The target was a Clostridium phage transcriptional regulator of the ArpU family: MGISREEYKILKSKAERELKNYPYYLISLETPGLGSATRWDLVYEKSNCPSSKVESEAIDNDYRRRVIHAIEYVIDRLDNSSKKIIETSYFREDITREEVQEELKIDRNRYYRLKKNSLEKFILALAYI

The starting design was a 63-residue minibinder: DERLDRKFYAVVRMYENAKNPEQLRKILEVLERNPELRKRFLERFGGDLDLIEFFEEAIKEFQ

Co-folded model of the target and the binder:
Amino acid sequence: MGISREEYKILKSKAERELKNYPYYLISLETPGLGSATRWDLVYEKSNCPSSKVESEAIDNDYRRRVIHAIEYVIDRLDNSSKKIIETSYFREDITREEVQEELKIDRNRYYRLKKNSLEKFILALAYI
Amino acid sequence: DERLDRKFYAVVRMYENAKNPEQLRKILEVLERNPELRKRFLERFGGDLDLIEFFEEAIKEFQ
Repeated sequence: MGISREEYKILKSKAERELKNYPYYLISLETPGLGSATRWDLVYEKSNCPSSKVESEAIDNDYRRRVIHAIEYVIDRLDNSSKKIIETSYFREDITREEVQEELKIDRNRYYRLKKNSLEKFILALAYI
Repeated sequence: DERLDRKFYAVVRMYENAKNPEQLRKILEVLERNPELRKRFLERFGGDLDLIEFFEEAIKEFQ
């Protein structure tokens, strides 16, 4: 596959954004009207149909469900070290990389290799939603 | 329950980034619907306050 370095960076940035939003998507689907709120300092999608809020919310919720399914599909198939790295990088913000390395007994190079390999799986899974 | 943990991480982030009383009221609504999230939230942030007391005090700080 001959994607450019720039194309890869775009796909990676999108995957990272959706991983950061995933916990919010879980809550927003359970709380009517929360998904229409302004930004919560998370990466938040906007409707492309501003004059039709009901239709836009239904489209956004369908997209969010597809993102949730894709992310959970990948997470459930990651090894424990990779799952921990993804969780602490994107879902939970109170643990440093160094603390994760200490807990997992891995060096910095292995940490970033596991993270990169995991991100490539998320990029692929999110391409098919 | 990993999904519960991830929902809790989102609630913490929402609370820490709340900028107005409307956002605080939405967080309260989420916690009222989710007893396990409510329990964890109060253990971390509530001190001696119950849920309603905590959010009443938090909302007053915007006034």

Let's look at the site. The target offered a hydrophobic surface around Y22, P23, Y24, L26, I27 and F91, extending to L34 and W40 and bordered by charged residues. The binder laid its first helix across the main patch and its second beside target W40. All structures and outcomes here were computed, and none was measured in an experiment. Each variant was built on, and compared with, the best design so far, called the parent.

We begin with R6A/V30T, which sharply lowered predicted binding. In the first helix, R6 had hydrogen-bonded to target Y22 and touched target I75 and F91; alanine reached only target Y22 and P23. On the second helix, threonine added a hydrogen bond to target T31. The lost reach was a plausible cause, though the replacements were not separated.

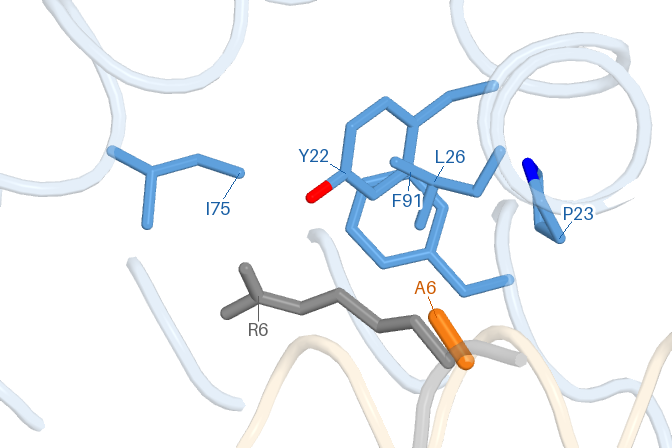
R6A beside target Y22, I75 and F91, with the old side chain gray, the new one orange and target residues blue. In every panel, a dashed line is a polar contact in that particular model; a bond that most other predictions lack is treated as absent in the text.

The modelled effect of N17R was an improvement. The first-helix asparagine had grazed target W40 and D41, whereas arginine brushed target E93. A positive charge may have suited that acidic neighbour, although so light a contact explained little. This variant became the parent.

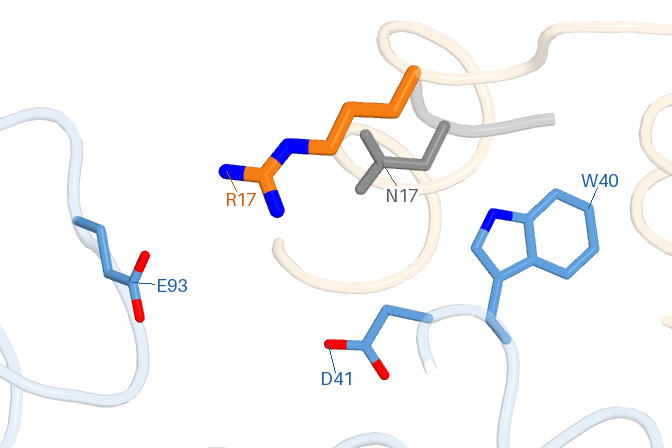
N17R with target W40, D41 and E93.

With A18P/I27V, predicted binding went down. Loop position 18 had no lasting target contact either way, while the shorter valine in the second helix lost isoleucine's contact with target W40. Proline's backbone constraint or altered packing within the binder could also have mattered.

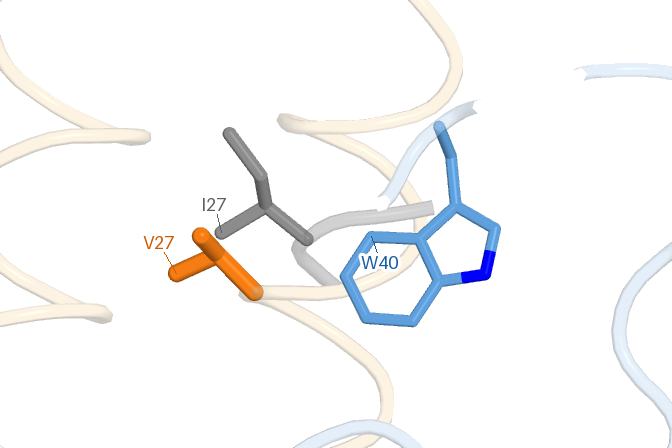
I27V next to target W40.

For the R6V variant, binding was expected to deteriorate. Valine rested against target Y22 and P23, giving up arginine's hydrogen bond to target Y22, contact with target F91 and, in this parent, salt bridge to target E87. A short, nonpolar side chain apparently could not span that mixed surface.

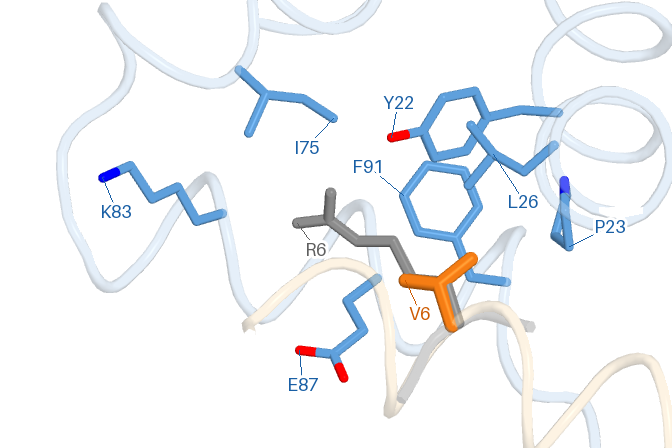
R6V among target Y22, P23, E87 and F91.

K7R/L24H came out far behind the parent in the predictions. Arginine preserved lysine's contacts from the first helix to target L26, I27 and E30, salt bridge included, and position 24 stayed off the interface. These contacts did not explain the drop; perhaps histidine disturbed the packing of the binder's second helix.

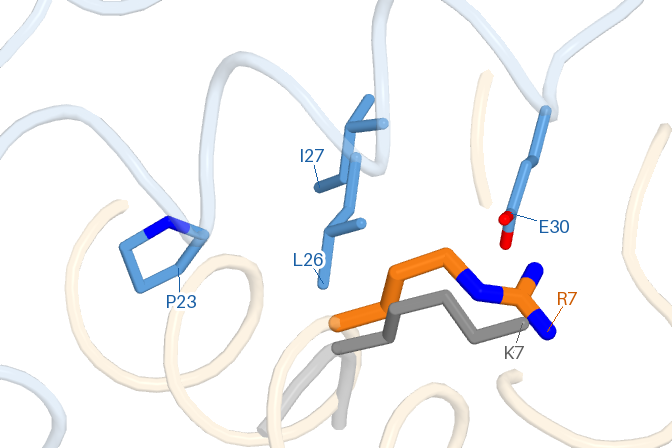
K7R beside target L26, I27 and E30.

Next, R13V greatly lowered computed binding. This first-helix arginine had hydrogen-bonded to target Y24 and the backbone of target F91. Valine touched target Y24 and E93, but its side chain could form no hydrogen bonds, suggesting that this spot needed a polar partner.

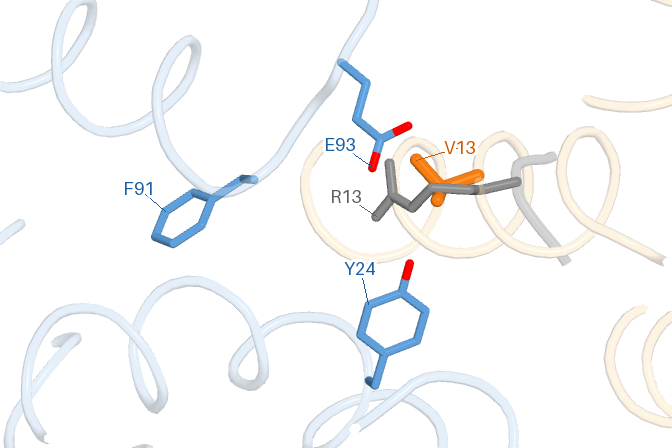
R13V with target Y24, F91 and E93.

The predicted effect of R6M/V11I was a reduction in binding. Methionine lay against target Y22, P23, L26 and F91, and isoleucine, further along the helix, made firmer contact with target I27. The added hydrophobic contact may not have repaid the loss of arginine's polar links to target Y22 and E87.

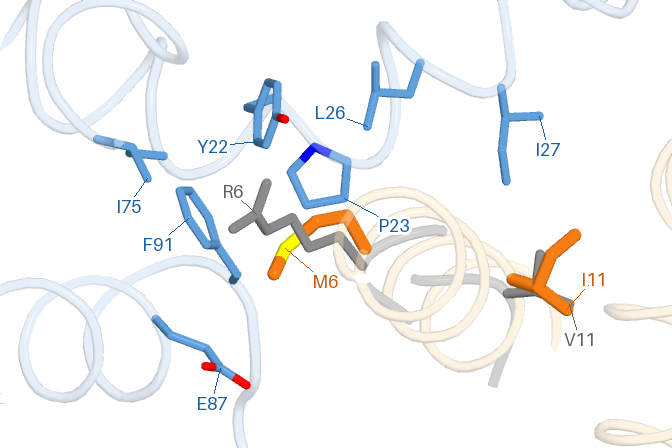
R6M/V11I among target Y22, L26, I27, E87 and F91.

When Q23F was made, modelled binding fell steeply. The second-helix glutamine had only skimmed target W40, and phenylalanine found no stable partner. So small a change in contacts left the size of the loss unexplained.

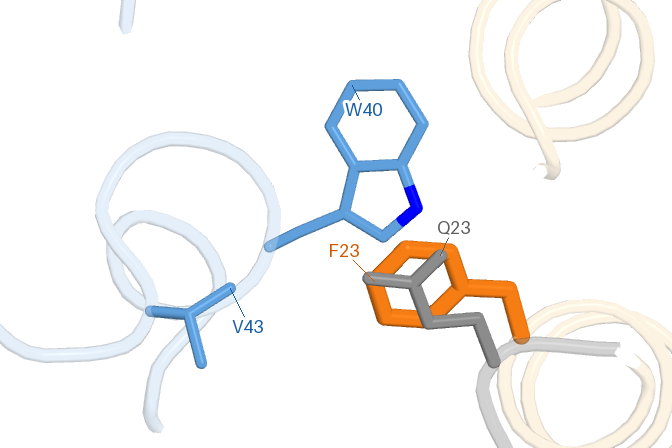
Q23F near target W40 and V43.

For the I27E variant, predicted binding persisted about unchanged, and the parent was kept. Glutamate lost the contact with target W40, while binder Q23 picked up target Y44. Either that compensated, or isoleucine's contact with the tryptophan had contributed little.

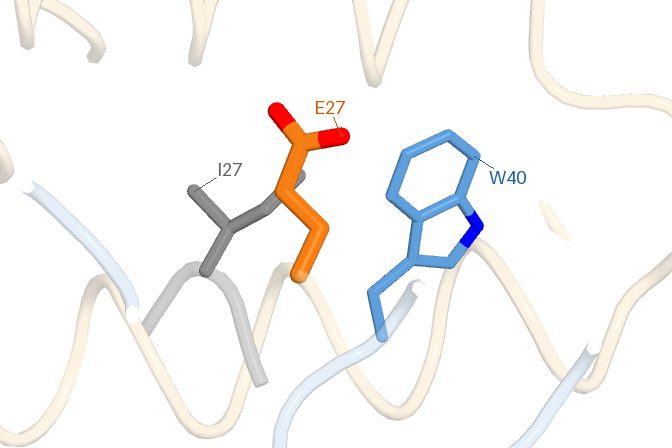
I27E beside target W40.

Q23I/V30W was predicted to finish behind the parent. Position 23 traded a glancing contact with target W40 for one with target L34. Tryptophan retained valine's contacts with target I27 and L34 and hydrogen-bonded to target E30, against which binder K7 no longer packed. The large ring may have crowded its neighbours, but either replacement could have been responsible.

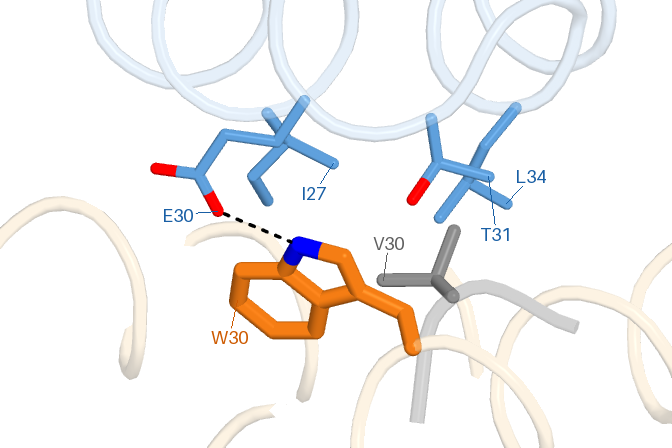
V30W among target I27, E30 and L34.

E2Y/R3M, at the start of the first helix, lowered computed binding substantially. Two salt bridges disappeared, from binder E2 to target K83 and from binder R3 to target E72. Tyrosine scarcely reached target I75, and methionine merely preserved the contact with target L26. This edge seemed to favor complementary charges.

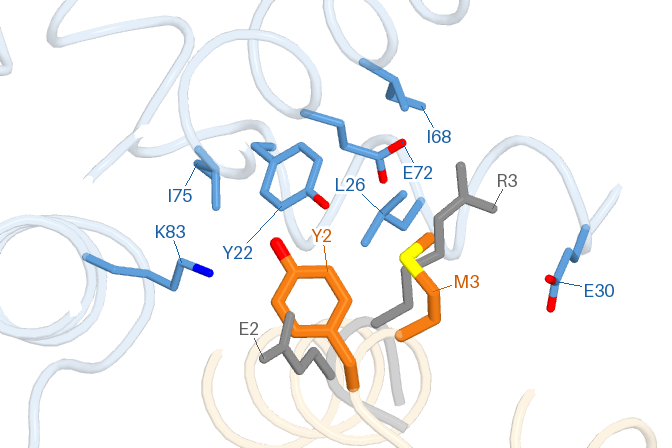
E2Y/R3M with target L26, E72, I75 and K83.

The modelled effect of A10M/I27M was a large reduction, and the binder could not be reliably placed on the target. In the parent, A10 had sat against target Y24, and binder I27 against target W40. Methionine may have been too big for the alanine's place in the first helix, but without trustworthy new contacts that remained a guess.

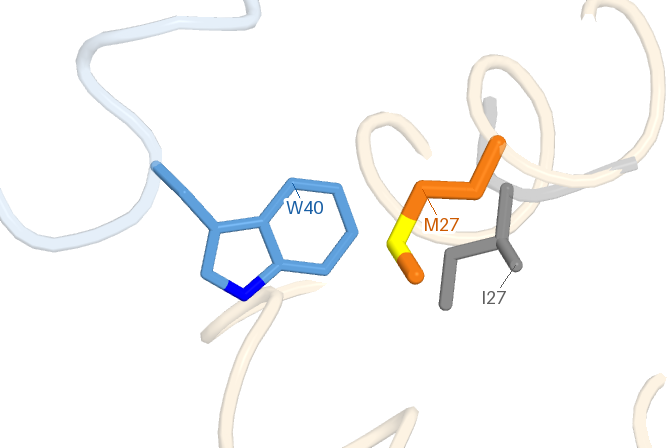
I27M near target W40, with the variant laid onto the parent's pose.

With E16R/K26L, predicted binding went up. Leucine in the second helix kept lysine's contact with target W40 and added target L34, a sensible match between hydrophobic side chains. First-helix position 16 made no consistent contact before or after, though its charge reversal could have acted at a distance. Neither replacement was isolated, and both passed into the new parent.

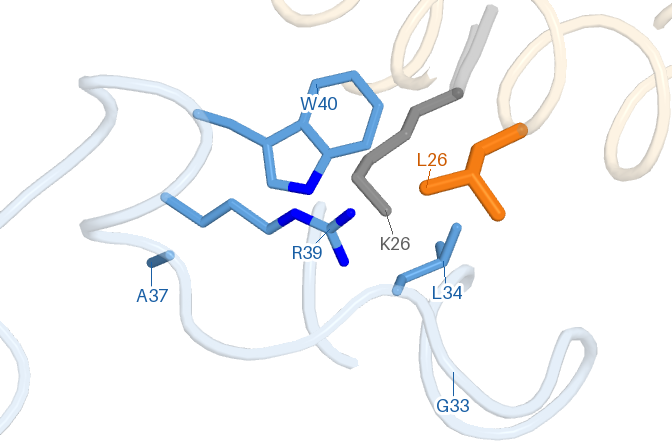
K26L beside target L34 and W40.

For the R6Y variant, binding was predicted to weaken. Tyrosine lay against target Y22, L26 and F91 and hydrogen-bonded to target E87. Gone were arginine's salt bridge to that glutamate, its hydrogen bond to target Y22 and its contact with target I75. In this parent, the exchange apparently did not pay.

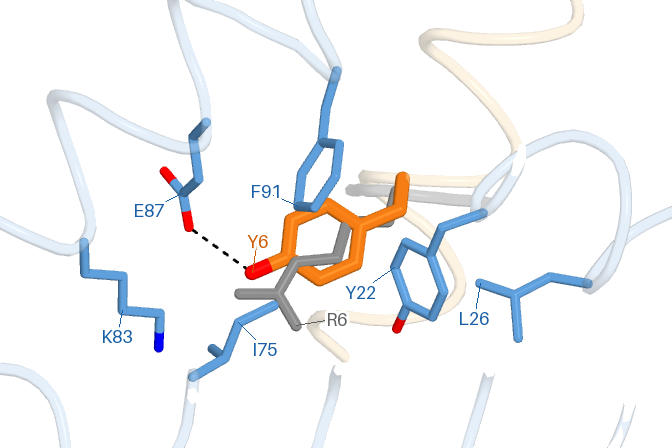
R6Y among target Y22, L26, E87 and F91.

R6Y/R13N came out ahead of the parent in the predictions. Tyrosine made the same contacts as before. At position 13, arginine had bonded to the target backbone at K20, Y90 and F91 and formed a salt bridge with target E93; asparagine instead hydrogen-bonded to target Y24 and the target backbone at F91 and E93. Since R6Y alone had lost ground, R13N made the difference, at least alongside tyrosine. Perhaps its compact amide let the helix settle more favorably. Both replacements were carried forward.

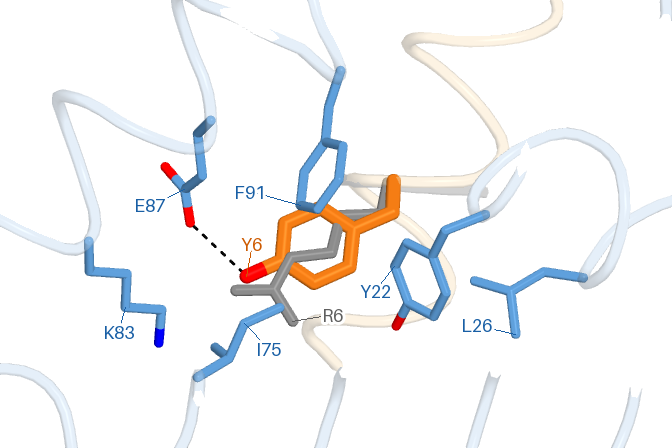
R6Y, from R6Y/R13N, with target Y22, L26, E87 and F91.

In this new parent, Y6V lowered modelled binding. Valine touched target Y22, P23 and L26 but lost target F91 and the hydrogen bond to target E87. As with the earlier valine, limited reach and the lack of a polar tip were likely reasons.

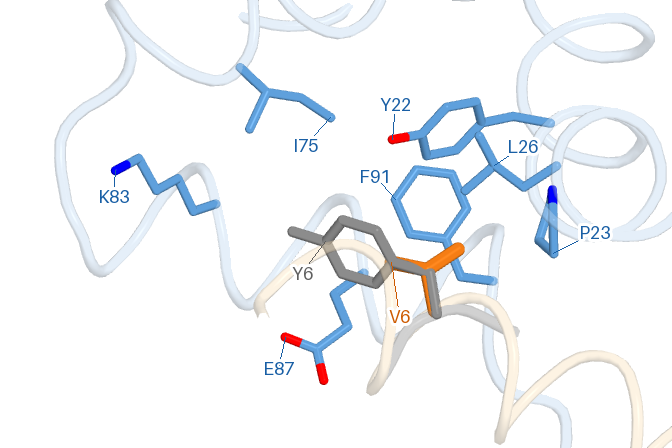
Y6V among target Y22, P23, L26, E87 and F91.

The computed effect of K7M/R33M was weaker binding. Methionine at position 7 maintained the contacts with target L26 and I27 but forfeited the salt bridge to target E30. In the second helix, position 33 touched target T31 and L34 either way, making the missing bridge the more evident suspect.

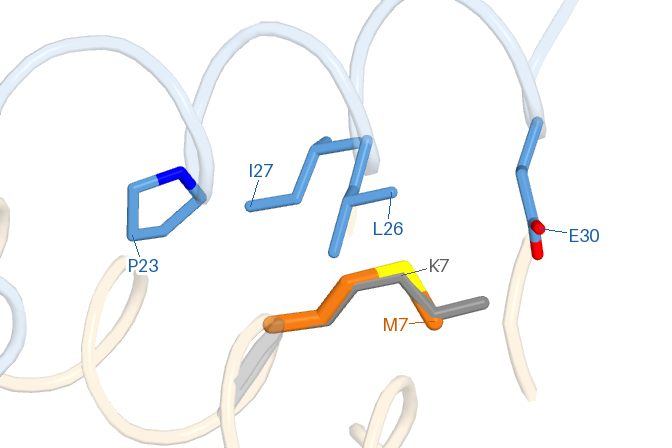
K7M beside target L26, I27 and E30.

When R17F/R33S was made, predicted binding dropped a long way. In the parent, R17 had hydrogen-bonded to target Y24 and paired with the charge of target E93, which phenylalanine hardly touched. Serine kept target T31 but no longer reached target L34. Both losses could have contributed.

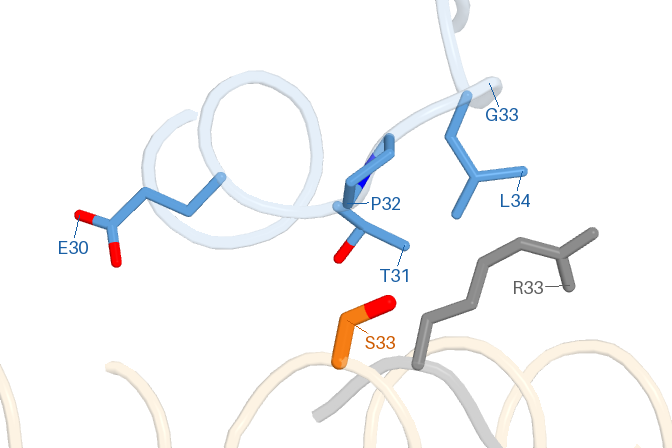
R33S near target T31 and L34.

The best design overall therefore carried R6Y/R13N/E16R/N17R/K26L. It was predicted to bind far better than the starting design, with a confidently modelled interface, and its sequence was: DERLDYKFYAVVNMYRRAKNPEQLRLILEVLERNPELRKRFLERFGGDLDLIEFFEEAIKEFQ

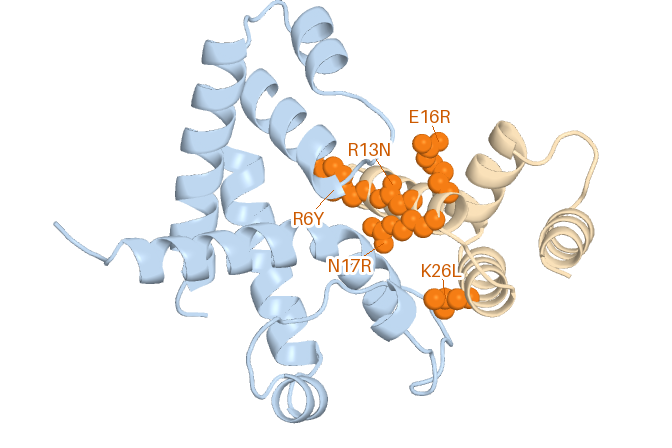
The final complex, with the target pale blue, the binder pale orange and side chains that differ from the start as orange spheres.

So what did this target want? The predictions favored an interface carried mainly by the binder's first helix. Position 6 did best with a long side chain ending in a polar group, able to reach target F91 and E87: arginine, or tyrosine when paired with N13. Position 13 favored hydrogen bonding, and position 17 an arginine near target E93. Binder Y9, A10 and M14 supplied packing, while E2, R3 and K7 met the opposite charges of target K83, E72 and E30. On the second helix, binder L26, which arrived with R16, joined V30 against target W40.

The predictions disfavored short or purely nonpolar side chains at binder position 6, valine at 13 and phenylalanine at 23. Less certainly, because those replacements came in pairs, they also argued against adding bulk at 10 or 30 and against trading the salt bridges at 2, 3, 7 and 17 for hydrophobic contact.